The binder covers a mostly helical surface of its target, a CMP/dCMP-type deaminase domain-containing protein from Basidiomycota. The site runs along one helix, crosses a neighbouring loop and strand, and reaches parts of two other helices.

Target sequence, which may be one domain of the protein: MTTPHTHHGHTPSALLTALLTTIMHSIIPLTTDAVARGCKVFGASILHKSTLLPVISSTNDEMTSPLLHGEVATLLAFHRHNAALPVAQRVDPKQCIFVSTHEPCSLCLSAITWSGFDNFYFLFTYQDTADVFDIPHDIRILHEVFQTNGGQGELYNRKNAYWECWSCAQLVEQAEAGERERLREEVQRVKEAYNALSQTYQASKADQTGQIPLN

Starting design, a 94-residue minibinder: SFSLREYLERLLSNYKDISDDPEVKENEFAEFLDMMRSIIRYAARNDDDDYDEDELEEYLEAALEAQREFYERHGLDFDPDDYGFDDVLDELRR

Predicted starting complex, target first:
């Protein structure tokens, strides 16, 4: 008999529903505007652990700077949000859920770590980003810059002293068996919302020569 | 739930509970309205049947009323034009 999974006091189904709701209603509208300006499809949000509602959501601003990935832009906005609050009212990263639409690259893994979050969750994997979105750099950077030992293990430690991370697909598999098919359909519906965004980005990709070096 | 109305109702409830500090309330309301603008532009661009503009208008007016009442309790002047509230309503009424 296995112990039921819980994630920061929530069931996998409740957490996954909140992640998908955030992506669909909070992140995608922001990304839609940014993609129209030539930015990539990547976005993120920081949620309160207790309510699973956003502290802040953002999308990448790589047209302004190639360092402004969805995660970095969101972390900067989070720190600006806190700076506007009295110290006693500031939001503690340890009381947050970090949501990325796409598995964070090595830059963003470090940024999340330095910012003090103890978790993150993501919808699209590195393989999805390479295959579906034609952006292969996350895997290549980990291989070329960070040297994986023979390619047999994970590209990074998903559970470590700083945080642990999970995909939406893993949350589906942790949910009650009777909920899994519905949750897979909901995950697929949100993934399909990115089809038009990806098409818009791919159509504008060539016009961004020099502005986004690794597009 | 993926329901946009349910999501916005939860966001409003969370905003109402966040603080009695007027500076915090002002920042939270501004971020709420920025989110609403993004949602409305997305709905208009994509002709998405998931949005009910009449219900969103009622929700936005309820949020405005809650903010006005908060400012009045603290003896502060509240002007919805400072947040572009009428612009958001105009986008819904199209």

All structures described here are generated by a model, and the effects on binding are predicted from those interfaces rather than measured.

At the start, the binder's N-terminus and first helix lie against target Leu20, Thr21, His25 and the loop around Leu53. Its second helix stretches from target His81 and Leu85 to target Pro29, Thr32 and Asp33. Each round makes substitutions in the best design so far and is compared with it. Substituted residues always belong to the binder.

Round 1 makes Phe2→Leu in the N-terminal loop, where the phenylalanine rests against target Leu20, Thr21, Glu186 and Val190, and its backbone hydrogen-bonds to target His25. The variant is expected to be a stronger binder and is carried forward. Leucine keeps all these partners except Val190, while binder Glu23 and Asn27 gain contact with target Pro86 and Leu85, respectively. A smaller hydrophobic side chain may let the whole binder settle more comfortably.

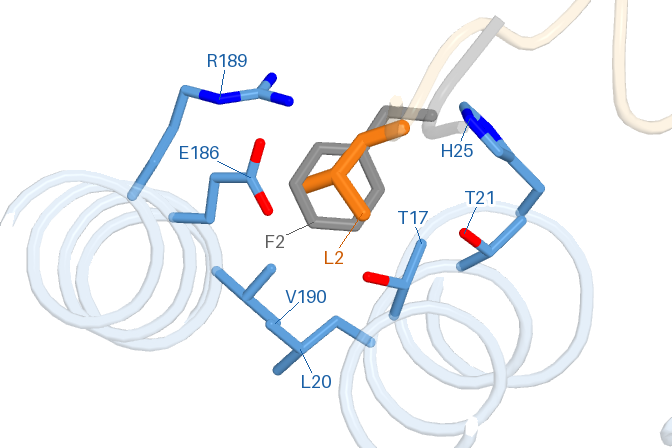
Phe2→Leu near target Leu20, Thr21, His25 and Glu186, with the old side chain in gray, the new one in orange and target residues in blue. Dashes in these pictures mark polar contacts in a single prediction; some don't hold up in repeat predictions, and the text doesn't count them.

In round 2, Val24→Trp replaces a second-helix residue that sits against target Leu85 and Gln89. The substitution is predicted to weaken binding and is dropped. Tryptophan finds no lasting partner, and binder Tyr7, Glu23 and Asn27 lose their respective contacts with target Pro54, Pro86 and Leu85. The indole is probably too bulky for the space that valine fills.

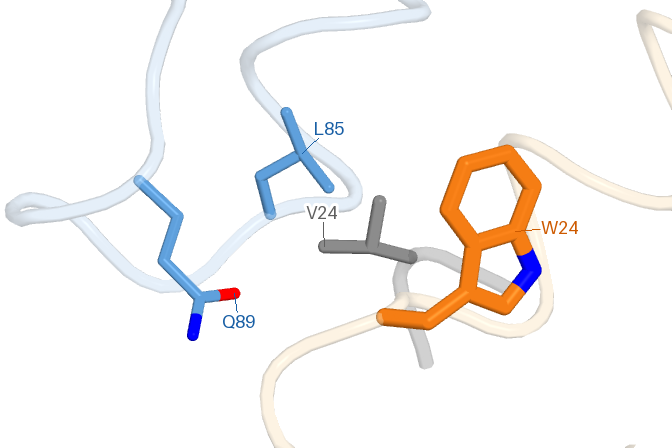
Val24→Trp beside target Leu85 and Gln89.

Round 3 tests Glu28→Thr/Arg45→Val in the second helix. The glutamate only grazes target His81, whereas the arginine forms a salt bridge with target Asp33. This design greatly underperforms in silico and is discarded. Neither new residue engages the target, and binder Asn27 no longer leans on target Leu85. Loss of the charge pair is a plausible cause, although the two substitutions are not tested separately.

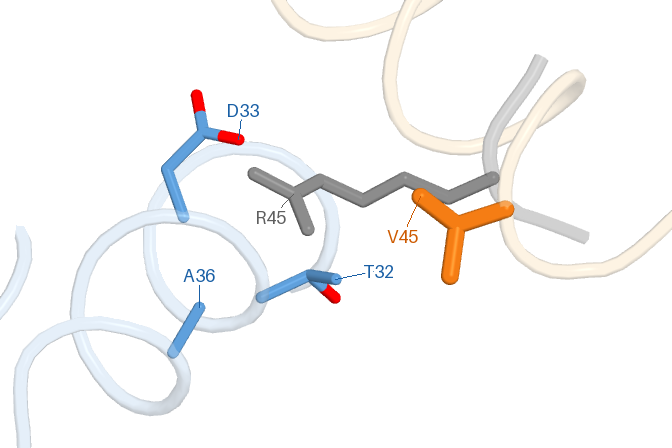
Arg45→Val near target Thr32, Asp33 and Ala36.

Round 4 introduces Arg10→Ile in the first helix, where arginine lies along target Leu53 and hydrogen-bonds to the backbone of target Thr51. By the model, the variant is less likely to bind, so arginine stays. Isoleucine preserves the contact with the leucine, but its hydrocarbon side chain cannot donate a hydrogen bond, which probably accounts for the decline.

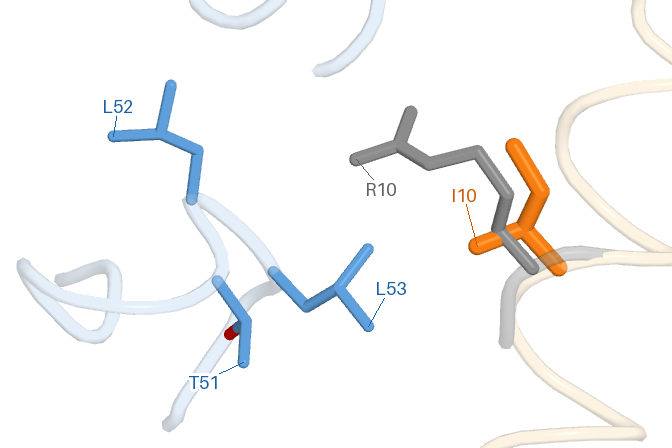
Arg10→Ile beside target Thr51, Leu52 and Leu53.

Round 5 combines Leu2→Phe/Ser3→Leu. Binder Leu2 contacts target Leu20, Thr21 and Glu186, with a backbone bond to target His25, which the serine just brushes. The result is expected to be a much weaker binder and is rejected. Phenylalanine keeps the backbone bond and meets target Leu20, Met24, Glu186, Arg189 and Val190, while the new leucine takes over target Thr21. Contacts also shift along the first helix, where binder Arg10 loses its bond to target Thr51. Undoing round 1 probably explains part of the loss, and this rearrangement may add to it.

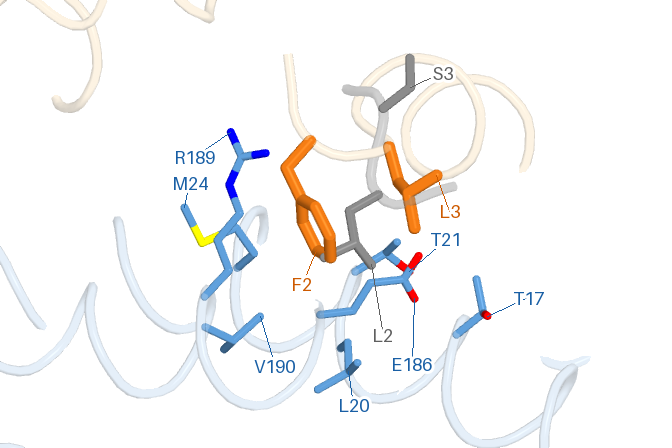
Leu2→Phe/Ser3→Leu near target Leu20, Thr21, Met24, Glu186 and Val190.

In round 6, Tyr7→Leu/Tyr42→Ile replaces an aromatic residue in each of the two interface helices. The first tyrosine touches target Thr21, His25 and Pro54, and the second covers target Ile28, Pro29 and Thr32. The pair is predicted to weaken binding greatly and is not kept. The model cannot place this variant reliably, so its contacts are unknown. One or both broad rings may be needed to seat the binder.

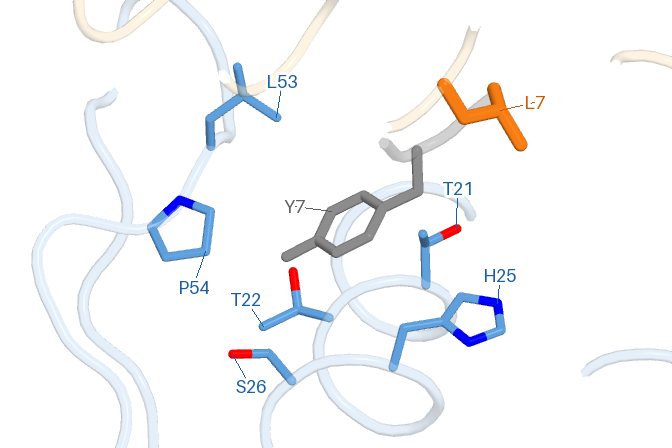
Tyr7→Leu, with the variant overlaid on the earlier design's pose, near target Thr21, His25, Leu53 and Pro54.

Round 7 makes Arg10→Val, again replacing the side chain that spans target Leu53 and bonds to the backbone of target Thr51. The variant underperforms in silico and is set aside. Valine retains only the leucine contact. Binder Asp21 gains a hydrogen bond to target Gln89, but contacts from binder Tyr7, Glu23 and Asn27 lapse. As with isoleucine, a short, branched side chain seems to do only the nonpolar part of arginine's job.

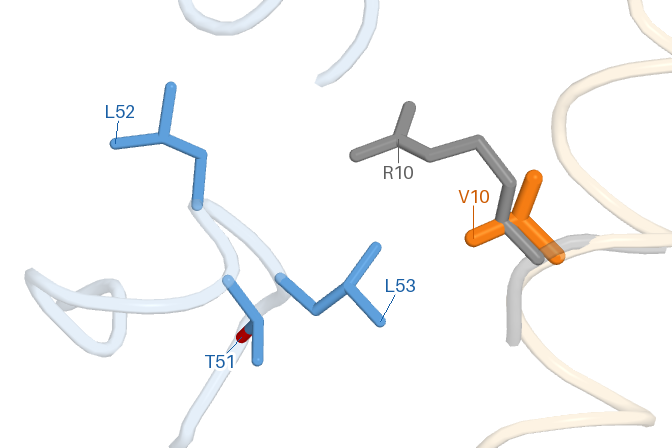
Arg10→Val beside target Thr51, Leu52 and Leu53.

Round 8 tests Arg10→Gln/Ile39→His, changing the same arginine together with a second-helix isoleucine that lightly touches target His25 and Pro29. This design is far less likely to bind, by the model, and is dropped. Glutamine stays on target Leu53 but, although polar, makes no bond to target Thr51. The new histidine presses against target His25 and hydrogen-bonds to its backbone. Enclosing a polar ring may cost more than that bond returns, though its share of the loss is unresolved.

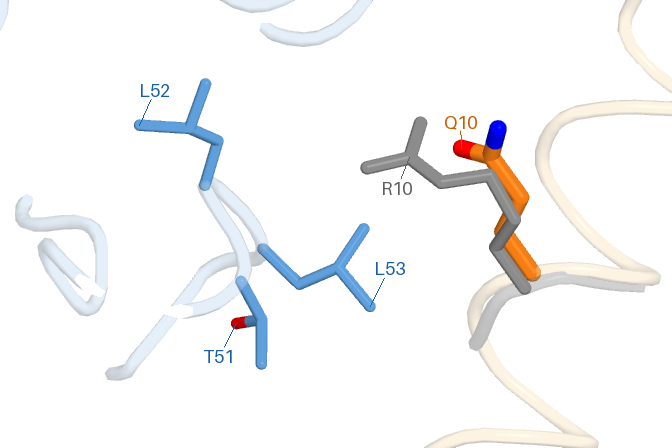
Arg10→Gln beside target Thr51, Leu52 and Leu53.

Round 9 brings Asn27→Val/Glu31→Arg to the second helix. The asparagine touches target Leu85 and hydrogen-bonds to the backbone of target Ala84, and the glutamate hydrogen-bonds to target His81. Together the substitutions are predicted to strengthen binding, and both join Leu2 in the best design so far. Valine nestles against target Ala84 and Leu85, and arginine lies against target Ile56. Nonpolar contact may suit this patch better than hydrogen bonds that compete with water, but neither substitution can be credited alone.

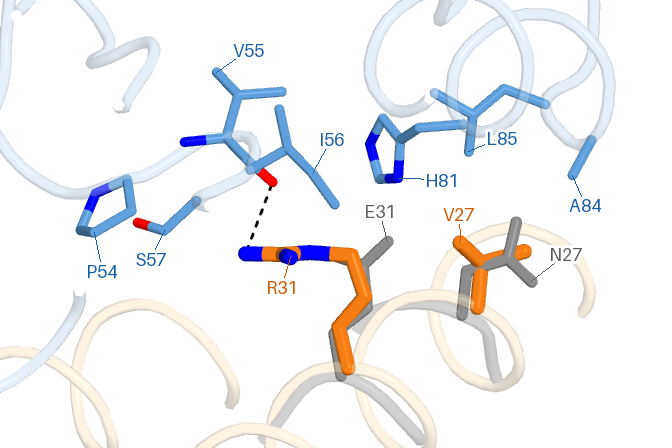
Asn27→Val/Glu31→Arg near target Ile56, His81, Ala84 and Leu85.

In round 10, Ser3→Asp/Arg10→His replaces the serine at the fringe of target His25 and the arginine that engages target Thr51 and Leu53. A weaker binder is expected, and neither substitution is retained. Aspartate remains as peripheral as serine, while histidine keeps the leucine contact without the hydrogen bond. Its shorter reach is a likely cause, though an effect of the added negative charge cannot be excluded.

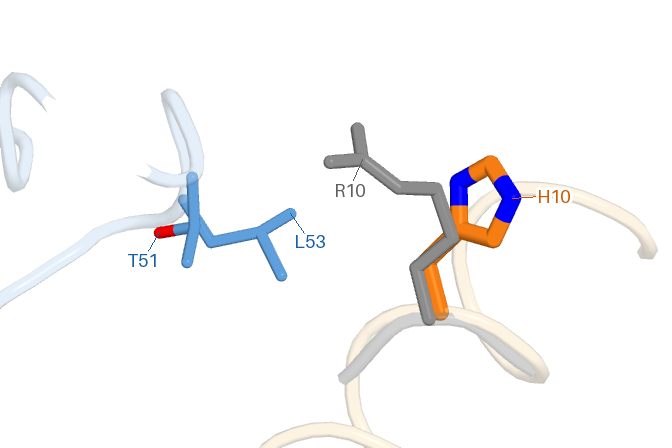
Arg10→His beside target Thr51 and Leu53.

Round 11 makes Arg10→His/Tyr51→Trp, altering that arginine alongside a binder loop tyrosine that skims target His25. The combination underperforms in silico and is discarded. Histidine again touches only target Leu53, and tryptophan has no stable partner. Binder Arg45 gains contact with target Thr32, while binder Leu2 parts from target Glu186. Every replacement of binder Arg10 tried has lost the bond to target Thr51, which suggests a common cause.

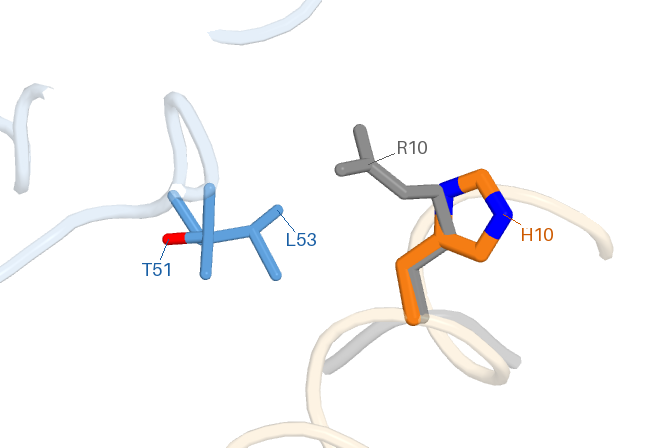
Arg10→His with target Thr51 and Leu53.

Round 12 tests Leu4→Met/Glu28→Ser. The leucine, in the first helix, rests on target His25, and the glutamate is marginally in contact with target His81. Predicted binding is about the same, so the best design so far stands. Methionine stays on target His25 and adds a backbone hydrogen bond to it, while serine has no steady contact. Binder Met35 moves from target Pro54 to target Ser26, and binder Tyr7 and Arg31 each lose a contact, so gains and losses may cancel.

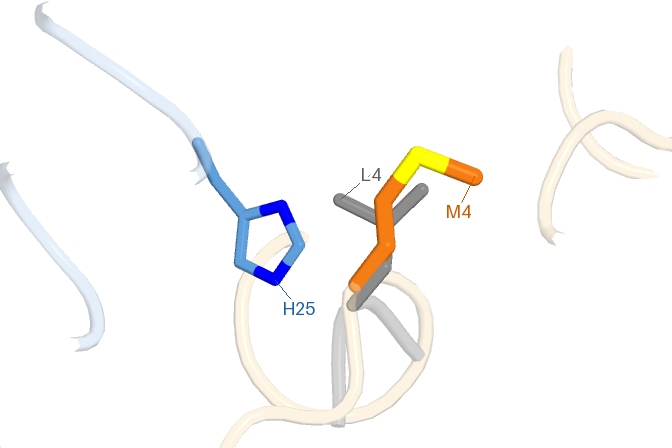
Leu4→Met beside target His25.

In round 13, Arg41→Ser/Tyr42→Arg changes neighbours in the second helix. The arginine forms a salt bridge with target Asp33, and the tyrosine covers target Ile28, Pro29 and Thr32. The variant is about as likely to bind, by the model, and is not adopted. The salt bridge disappears, as does the contact of binder Tyr7 with target Leu53. However, the new arginine covers the tyrosine's three partners and hydrogen-bonds to target Thr32, so its long chain and polar tip may compensate.

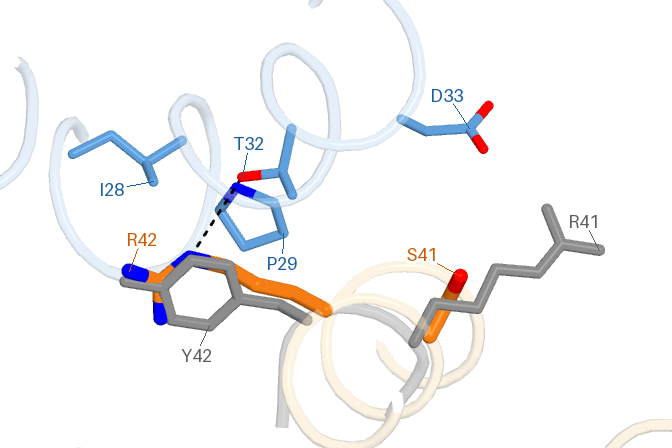
Arg41→Ser/Tyr42→Arg near target Ile28, Pro29, Thr32 and Asp33.

Round 14 combines Leu2→Arg/Leu11→Met. The first leucine engages target Leu20, Thr21, His25 and Glu186, while the second scarcely reaches target Leu53 and Pro54. The design performs comparably in silico and is not carried forward. Arginine makes no lasting contact, but methionine settles onto both target loop residues. Binder Ser3 and Arg31 gain hydrogen bonds to target His25 and His81, respectively, while binder Tyr7 and Met35 each lose a contact. The gains may offset the losses.

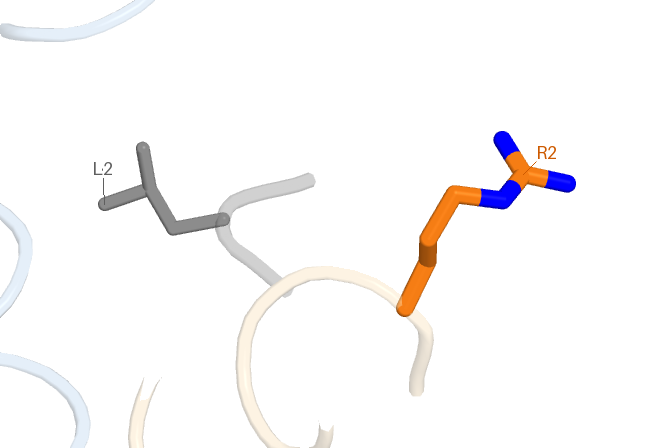
Leu2→Arg, with the old binder overlaid on the new pose and no target residue close enough to be drawn.

Round 15 makes Arg45→Lys/Tyr51→Arg, replacing a salt-bridge partner of target Asp33 and the loop residue at the edge of target His25. Little change in binding is predicted, and the earlier residues remain. Lysine preserves the salt bridge, suggesting that either positive side chain serves, and the new arginine finds no steady partner. At the N-terminus, binder Ser1 takes over target Leu20 and Glu186 from binder Leu2.

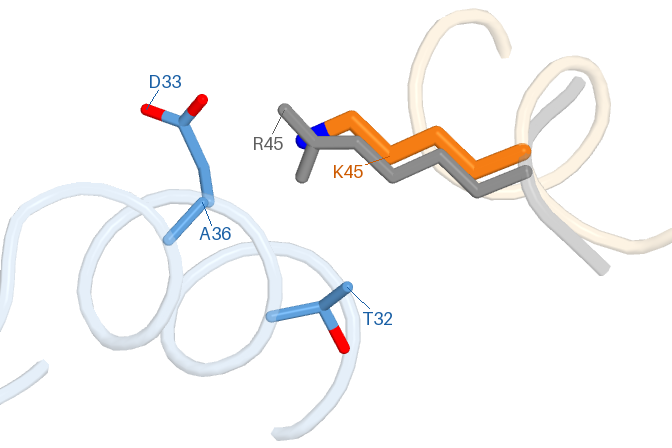
Arg45→Lys near target Thr32, Asp33 and Ala36.

Round 16 introduces Ser19→Asn/Glu23→Ala. The serine, in a loop, grazes target Gln89, and the glutamate, in the second helix, lies against target Pro86. The variant is expected to be a similar binder and is not kept. Asparagine has no stable contact, but alanine still meets the proline, so that contact seems not to need the carboxylate. Binder Leu4 gains a backbone bond to target His25, and binder Tyr7 leaves target Leu53.

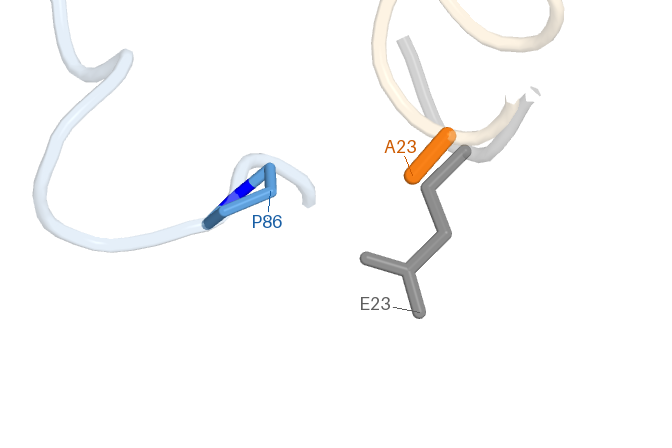
Glu23→Ala beside target Pro86.

In round 17, Ser38→Ala/Asn46→Thr replaces a second-helix serine that lightly touches target Pro29 and Leu30, and a loop asparagine without a steady partner. The design outperforms the best design so far in silico, and both substitutions are kept. Alanine rests against target Leu30, while threonine stays unengaged. Binder Ser1 again takes over target Leu20 and Glu186 from binder Leu2, and binder Arg31 leaves target Ile56. Alanine plausibly helps by favoring the helix and offering a methyl group to a nonpolar neighbour, although its effect is not isolated.

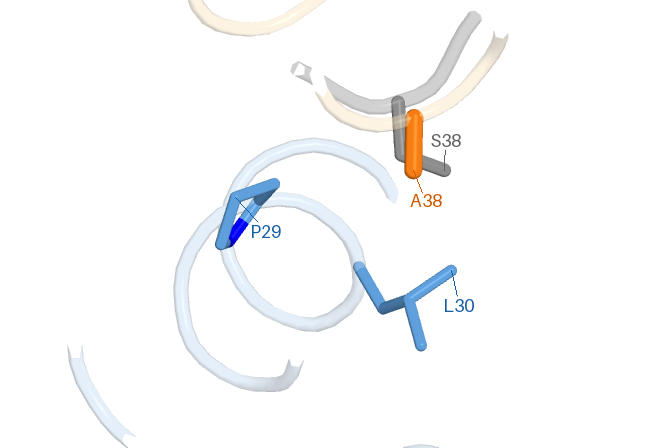
Ser38→Ala beside target Pro29 and Leu30.

Round 18 tests Tyr7→Phe/Asp50→Glu. The tyrosine contacts target Thr21, His25, Leu53 and Pro54, and the loop aspartate just reaches target His25. Binding is predicted to be essentially unchanged, so the pair is not adopted. Phenylalanine keeps the ring's partners and adds target Ser26, glutamate remains peripheral, and target Leu20 and Glu186 return from binder Ser1 to binder Leu2. The ring appears to matter more than its hydroxyl.

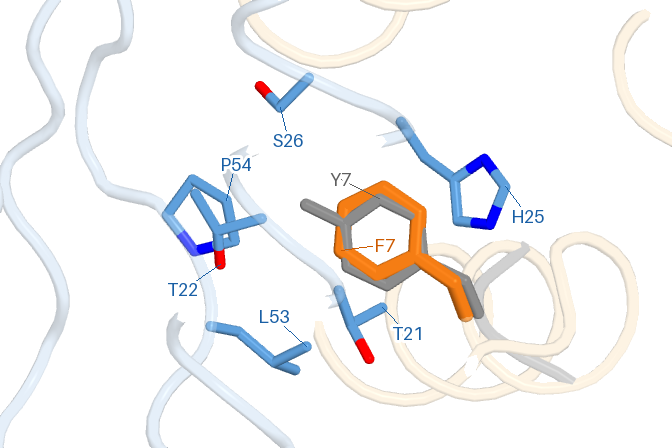
Tyr7→Phe near target Thr21, His25, Ser26, Leu53 and Pro54.

The best design overall is that of round 17, which carries Phe2→Leu/Asn27→Val/Glu31→Arg/Ser38→Ala/Asn46→Thr. It is expected to be a much stronger binder than the starting design, and its interface is modelled with confidence.

Final sequence: SLSLREYLERLLSNYKDISDDPEVKEVEFARFLDMMRAIIRYAARTDDDDYDEDELEEYLEAALEAQREFYERHGLDFDPDDYGFDDVLDELRR

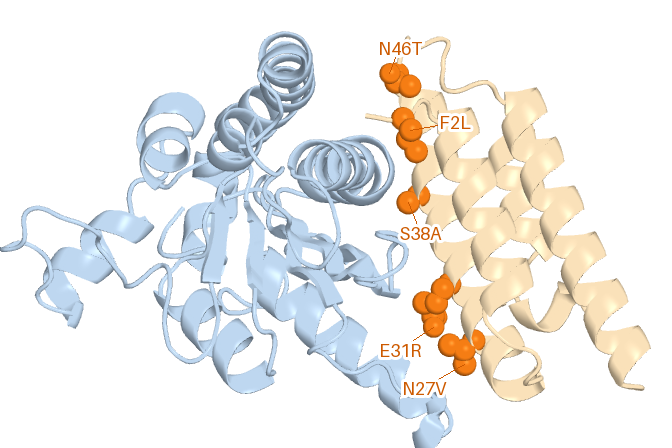
The final complex, with the target in pale blue, the binder in pale orange and side chains that differ from the start as orange spheres.

The predictions favor a binder that covers this target with closely fitting nonpolar groups and a few long, positive side chains. Around target Thr21 and His25, binder positions 2, 4 and 7 carry the interface. Leucine is preferred to phenylalanine at 2, leucine or methionine serves at 4, and either tyrosine or phenylalanine fits at 7. Beside target Leu53, the clearest preference is for arginine at binder position 10, probably because it can reach the backbone of target Thr51, although that bond is not evident in the final model.

Along the binder's second helix, the predictions favor compact valines at 24 and 27 against target Leu85, and alanine at 38 against target Leu30. The evidence for 27 is shared with arginine at 31, which ends up against target His81, and that for 38 with threonine at 46. Binder position 42 suits a side chain large enough to span target Ile28, Pro29 and Thr32, such as tyrosine or arginine. Positive charge suits target Asp33, with arginine or lysine acceptable at binder position 45, while binder Arg41 proves replaceable when arginine occupies 42.

The changes to avoid, by the model, are tryptophan at binder position 24 and shorter side chains at 10. Paired substitutions also argue against replacing both tyrosines at 7 and 42 with aliphatic residues and, less certainly, against leucine at 3, histidine at 39 and valine at 45.